# Fitting a minibinder to a CobE/GbiG domain

The surface this binder covers pairs the face of a helix, where nonpolar side chains sit beside a lysine, with the exposed edge of a neighboring strand. It belongs to a CobE/GbiG C-terminal domain-containing protein from Alphaproteobacteria. All structures and binding outcomes here are predicted by computer, and none has been measured in a laboratory.

Target sequence: MIAGIGFKSTVTITSFNELFESYIKRYSAFTVATSKEKAINAVFLKFVSTNHLKLVQIEEDAIYNIITPTVSHLSKKFKNVGSFCEAAALAAGGSASKIICERKISSDRLATIAIAETDGD

Starting minibinder, 90 residues: QAARPYRYEVTRIRDDETRVEVPALRRLARRRGLSVADAAVMYRPEDGRYEWIVGIFRGNEVTPVAAVGATLEEAIDAGIRALAEALARQ

The two are predicted to dock like this:
């Protein structure tokens, strides 16, 4: 299980803790994925460290190819994926992964999550 | 003998967040095929402590490194030690 996570620059630890309690624990999705740009965010890294999560960064091009359909293999497999967090989960999960929890948003609207099931689950 | 202190530069980003650059550790990481972002030191008003956090990047994997201190300088010193140690284990 992989949790794809997106967030605004104004995100708080409370935003992430809500998604942890509501989705990460529920799906046992203790590997989290986001873009390289977002993986340097201090609040996010604190969240990852505090909860002992495994963090995987995804190149922005890999996420972009899923969201913006192109001739890429991943874009054709995952057509109709329009959210960053779903694309990040699928990119980290690889070609055999599928979304089992579609995009959810924190109550403060600062963070999003989606869960992908991987072949090695 | 004590290890030589690393030089670092600080930039205040917000009232509760300071960015810390440690060029020698960034260069050490690069020599080992790793990447290290600038560290953040965040003030926690709940207990009055300072928390250091930074990521070590190896390909797609990111390892967070955290440390805590009673002052900004103590959190930086603890964070630099923790980062240097984490890089040595890579």

The binder lays its third, fourth and fifth strands against the target, and its Asn60 and Val62 form backbone hydrogen bonds with target Gln57 and Leu55. Each trial makes one replacement in the incumbent, the best design so far.

## Trial 1: A37N

Binder Ala37 sits in a loop against target Ile40. What happens when it becomes asparagine?

The variant is predicted to bind worse, and alanine stays. The model finds no reliable arrangement for the pair, but a polar amide is plausibly a poor neighbor for isoleucine.

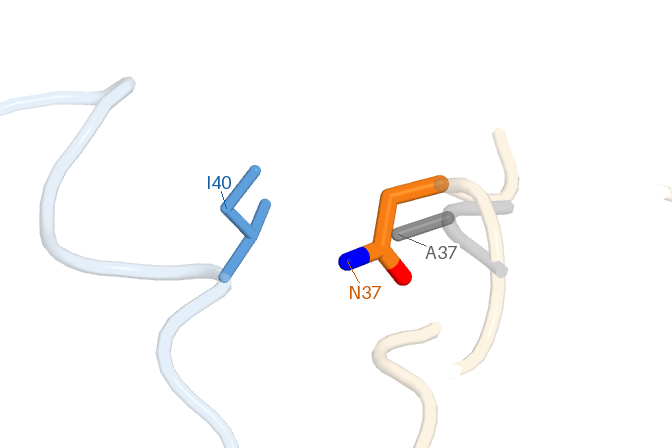
A37N beside target Ile40, with the old side chain in gray, the new one in orange and the target in blue. Here and below, any dashes link polar atoms that lie close in one sampled model; the text counts only contacts that most of the models share.

## Trial 2: I53T

Ile53, on the binder's fourth strand, rests against target Ala42, Leu45 and Lys46. Can threonine, which branches at the same carbon, do that job?

This design is much less likely to bind, by the model, and is dropped. Its placement is uncertain. Being smaller and more polar, threonine probably leaves the helix's nonpolar face poorly covered.

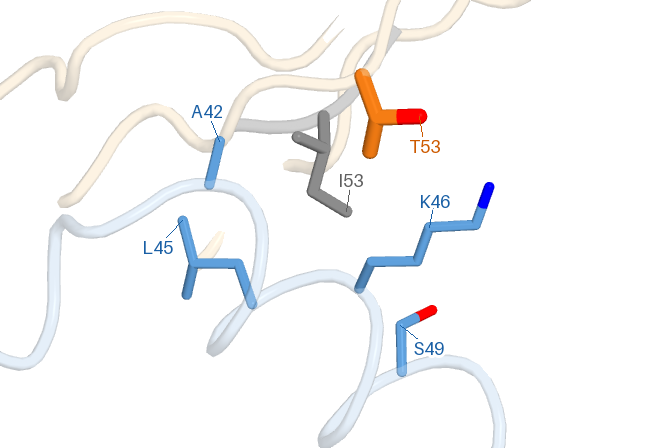
I53T with target Ala42, Leu45, Lys46 and Ser49.

## Trial 3: A40H

On the third strand, binder Ala40 only grazes target Ala42. What does a histidine ring do here?

The modelled interaction gets much stronger, and A40H enters the incumbent. His40 lies against target Ala42, which suggests that the ring fills space a methyl group leaves empty.

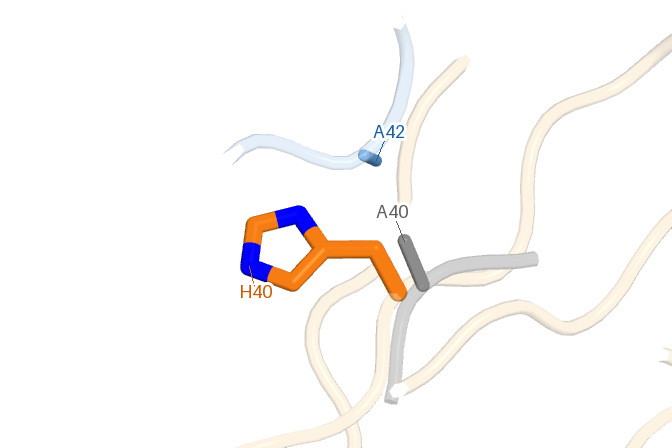
A40H next to target Ala42.

## Trial 4: M42Q

Further along that strand, binder Met42 contacts target Ala42 and Lys46. Glutamine has a similar reach, but is it equivalent?

The replacement is predicted to destabilize the complex greatly and is not kept. No dependable docked structure emerges. The likely cost is drawing an amide out of water to meet mostly hydrocarbon.

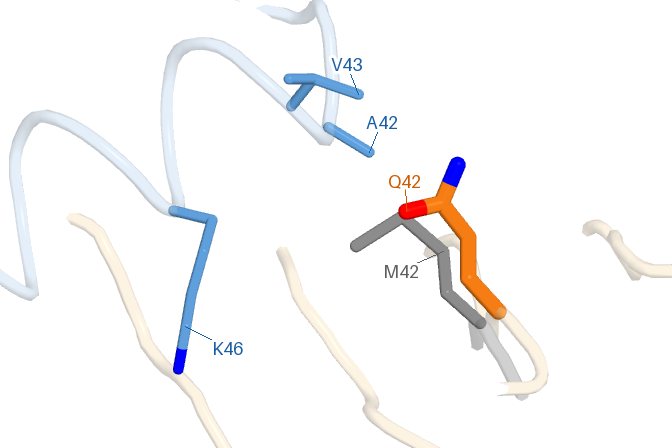
M42Q with target Ala42, Val43 and Lys46.

## Trial 5: E61Q

Glu61, on the binder's fifth strand, just brushes target Leu55. Does exchanging its carboxylate for an amide matter?

The variant is expected to be a far weaker binder, so glutamate remains. Gln61 makes the same marginal contact, and binder Asn60 gains one with target Val56. These contacts do not explain the loss.

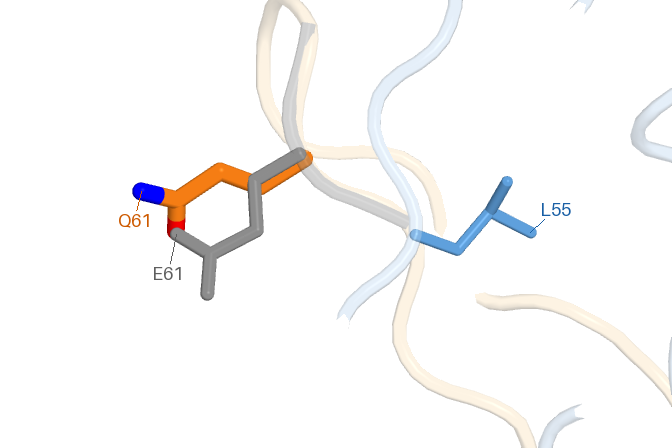
E61Q beside target Leu55.

## Trial 6: M42L

Return to binder Met42, against target Ala42 and Lys46. How does a branched leucine compare?

It is predicted to bind better, and the incumbent becomes A40H+M42L. Leu42 keeps both contacts and adds target Val43. Set beside the glutamine result, this suggests a preference for nonpolar side chains, with leucine's shape suiting the helix more closely than methionine's.

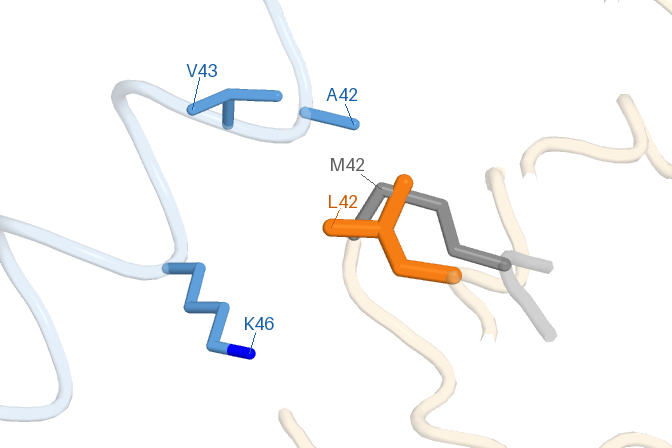
M42L with target Ala42, Val43 and Lys46.

## Trial 7: E51P

Binder Glu51, on the fourth strand, lies along target Lys46 and forms a salt bridge with it. What follows from placing proline here?

The modelled interaction gets far weaker, and the incumbent stands. The bound geometry is uncertain. Proline cannot form the salt bridge, but it also lacks a backbone NH and restricts backbone angles, so the damage may lie in the strand itself.

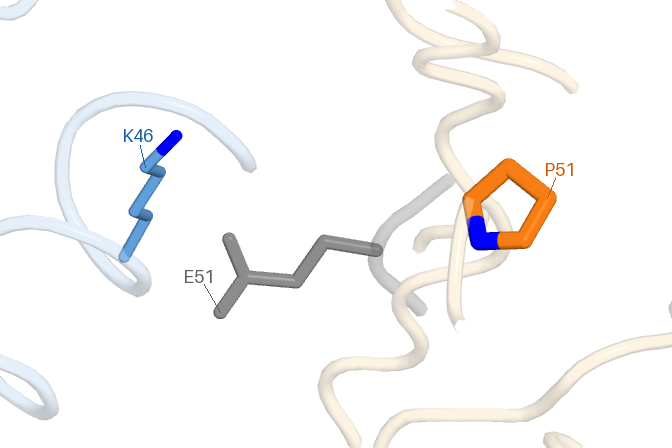
E51P laid onto the earlier design's pose, beside target Lys46.

## Trial 8: F57L

In the incumbent, Phe57 of the fourth strand touches target Lys36, Ala39, Ile40 and Gln57. How does the smaller leucine fare?

Predicted binding is about the same, and phenylalanine is retained. Leu57 keeps only the contact with Ile40, so the ring's other contacts may contribute little.

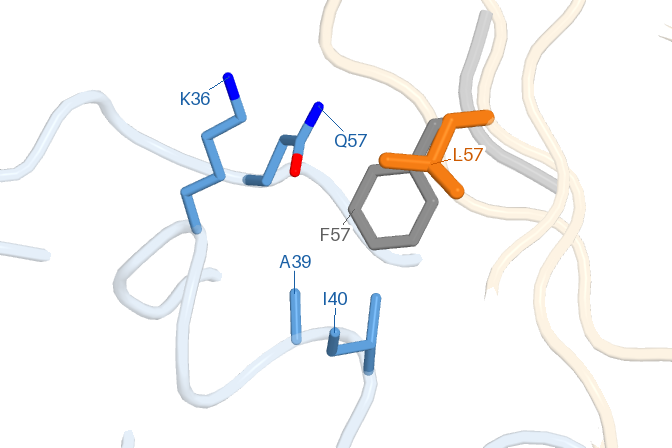
F57L with target Lys36, Ala39, Ile40 and Gln57.

## Trial 9: N60R

The binder's loop residue Asn60 pairs its backbone with that of target Gln57. Does a long, charged arginine make any difference?

The replacement is predicted to stabilize the complex, making A40H+M42L+N60R the incumbent. Arg60 preserves the pairing and adds a hydrogen bond to the backbone of target Ala92. Its length and hydrogen-bond donors probably supply an anchor beyond asparagine's reach.

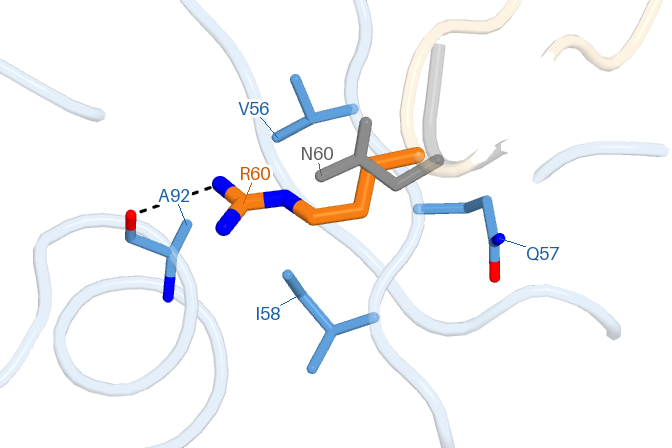
N60R with target Val56, Gln57, Ile58 and Ala92.

## Trial 10: G55W

Gly55, on the binder's fourth strand, scarcely meets target Leu45. What if the smallest residue becomes the largest?

The design is predicted to bind much worse, and glycine stays. The model cannot place this variant with confidence. The helix may pass too close to the sheet here to admit an indole ring.

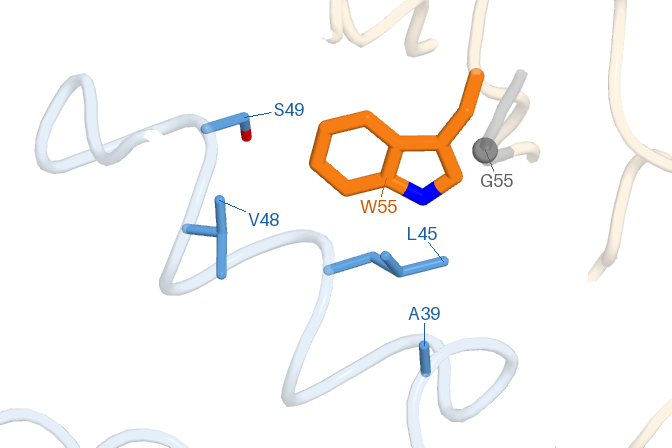
G55W with target Ala39, Leu45, Val48 and Ser49.

## Trial 11: E51M

Consider again binder Glu51, with its packing and salt bridge to target Lys46. What does an uncharged methionine do?

The modelled interaction is essentially unchanged, and the incumbent keeps glutamate. Met51 rests on Lys46 without a salt bridge. Binder Leu42 regains a contact with that lysine, missing from the current incumbent, and binder Arg44 no longer holds its positive charge nearby. The salt bridge seems either dispensable or offset by these shifts, which points to the backbone as proline's problem.

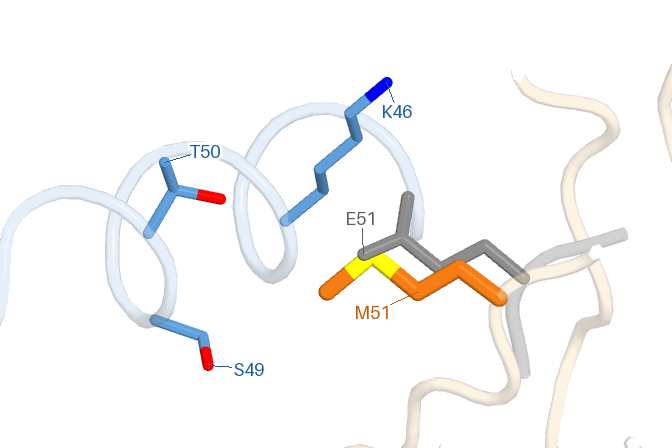
E51M with target Lys46, Ser49 and Thr50.

## Trial 12: P64L

Binder Pro64, on the fifth strand, sits against target Val48 and Ser49. How does the complex respond to leucine?

The variant is far less likely to bind, by the model, and is set aside. Leu64 adds target Leu45, while binder Leu42 picks up Lys46 and binder Arg60 picks up Val56. However, binder Leu42, Glu51 and Ile53 lose their packing against target Val43, Lys46 and Ala42, respectively. The larger side chain may shift the sheet on the helix.

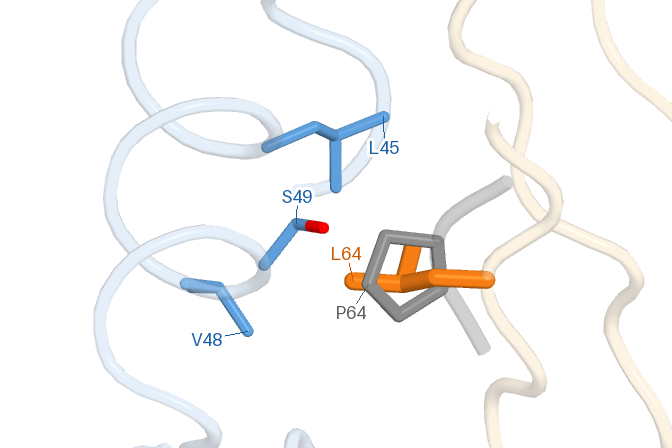
P64L with target Leu45, Val48 and Ser49.

## Trial 13: V62A

On the same strand, binder Val62 pairs its backbone with target Leu55 and nestles against Leu55 and Gln57. What comes of trimming it to alanine?

The result is expected to be a much weaker binder, so valine remains. Ala62 keeps the backbone bond and the Leu55 contact but loses Gln57. Binder Phe57 also leaves target Lys36, while binder Arg60 gains target Val56. Valine's bulk and its preference for strands probably both support this junction.

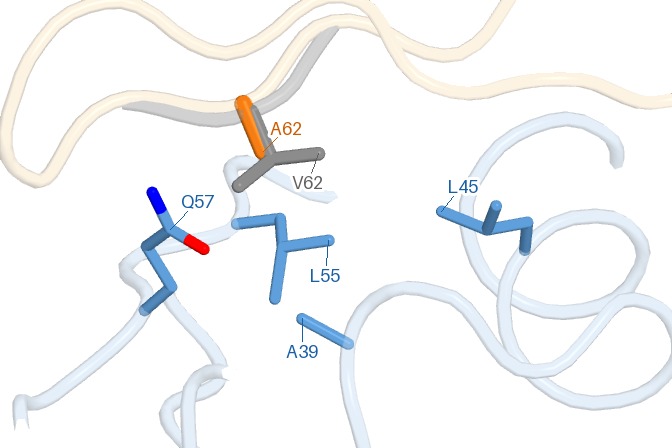
V62A with target Ala39, Leu45, Leu55 and Gln57.

## Trial 14: R60W

Binder Arg60 hydrogen-bonds to the backbones of target Gln57 and Ala92. Does tryptophan, another large residue, serve as well?

It is predicted to bind worse, and arginine stays. Trp60 holds the Gln57 pairing and leans on target Ile58, but the Ala92 bond is gone. That polar link appears to be worth more than the added packing.

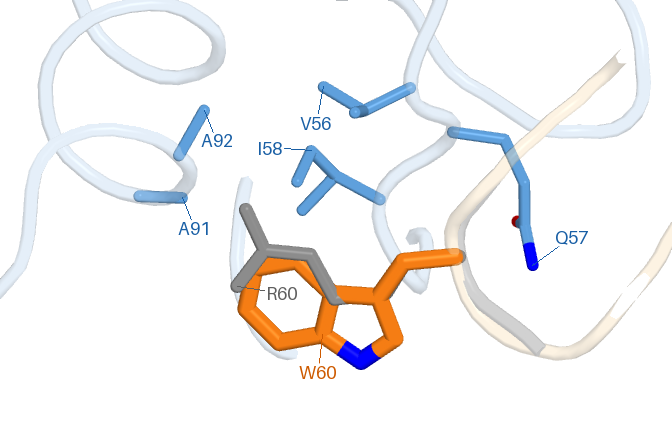
R60W with target Val56, Gln57, Ile58, Ala91 and Ala92.

## Trial 15: P64F

Binder Pro64 still meets target Val48 and Ser49. How does a flat aromatic ring behave in its place?

Phenylalanine is predicted to destabilize the complex severely and is rejected. There is no trustworthy bound structure to inspect. Together with leucine, it suggests that this site depends on proline's compactness, its rigid backbone, or both.

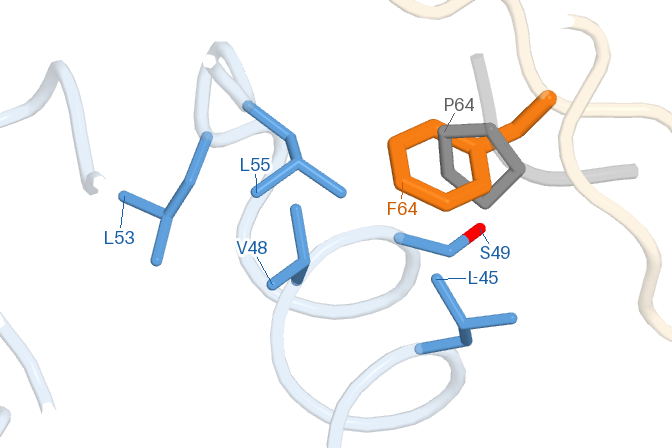
P64F with target Leu45, Val48, Ser49, Leu53 and Leu55.

## Trial 16: E61I

Binder Glu61 now lightly touches target Lys54 and Leu55. What should we expect from isoleucine?

The variant is about as likely to bind, by the model, and the incumbent holds. Ile61 skims the same residues and target Val56. Negative charge thus seems unnecessary here, and the glutamine result remains unexplained.

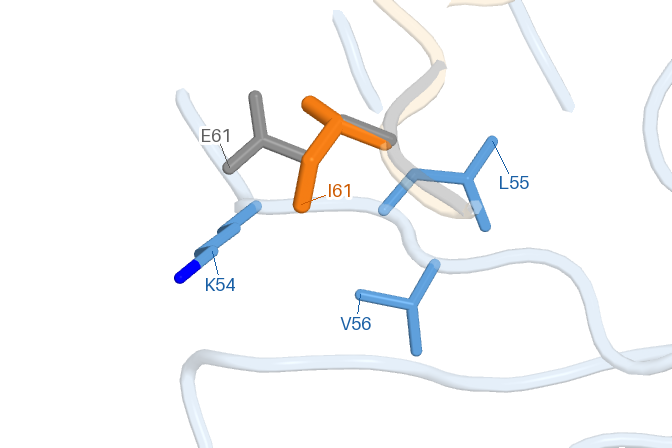
E61I with target Lys54, Leu55 and Val56.

## Trial 17: F57R

Binder Phe57 spans target Lys36, Ala39, Ile40 and Gln57. What changes when arginine takes over?

The predicted stability of the complex hardly moves, and phenylalanine stays. Arg57 contacts Lys36, Ile40 and Gln57, with hydrogen bonds to Gln57 and the Lys36 backbone. Binder Arg60 gains target Val56, and binder Arg44 is no longer near target Lys46. The new bonds may only repay the cost of shedding water, while the Ile40 contact common to all three residues tried may be enough.

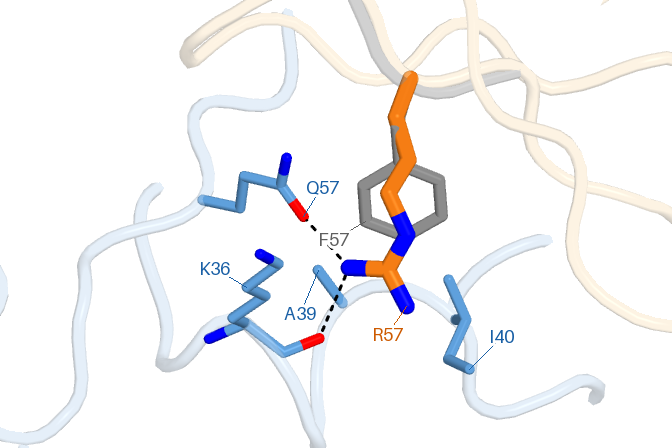
F57R with target Lys36, Ala39, Ile40 and Gln57.

## The resulting design and what the target favors

The best design overall is A40H+M42L+N60R. It is expected to be a much stronger binder than the starting design, and its interface is modelled with confidence.

Final sequence: QAARPYRYEVTRIRDDETRVEVPALRRLARRRGLSVADAHVLYRPEDGRYEWIVGIFRGREVTPVAAVGATLEEAIDAGIRALAEALARQ

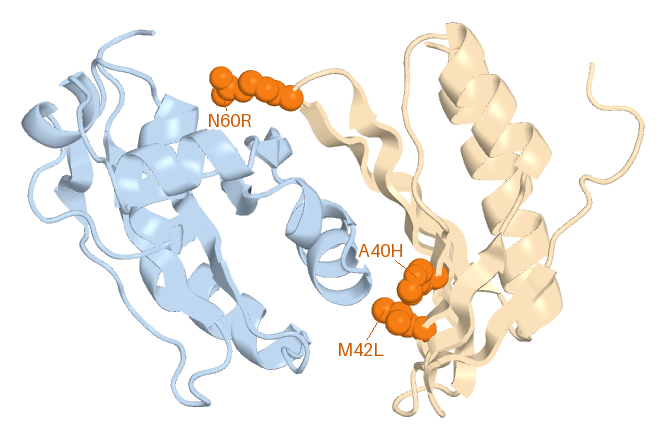
The whole final complex, with the target in pale blue, the binder in pale orange and the side chains of A40H+M42L+N60R as orange spheres.

Against the target's helix, the predictions favor close, largely nonpolar packing: the binder's His40 ring and its branched Leu42 and Ile53 all gather around target Ala42. They also favor keeping binder Ala37, Gly55 and Pro64 compact. Along the target's strand, they favor backbone pairing supported by a branched valine at binder position 62 and a long hydrogen-bond donor, arginine, at 60 to reach target Ala92.

Binder position 57 is more permissive, accepting leucine or arginine, while 51 accepts methionine and 61 accepts isoleucine, all without predicted gain. The predictions argue against polar replacements at binder positions 37, 42 and 53, bulky ones at 55 and 64, proline at 51, tryptophan at 60, alanine at 62 and, for reasons the contacts do not reveal, glutamine at 61.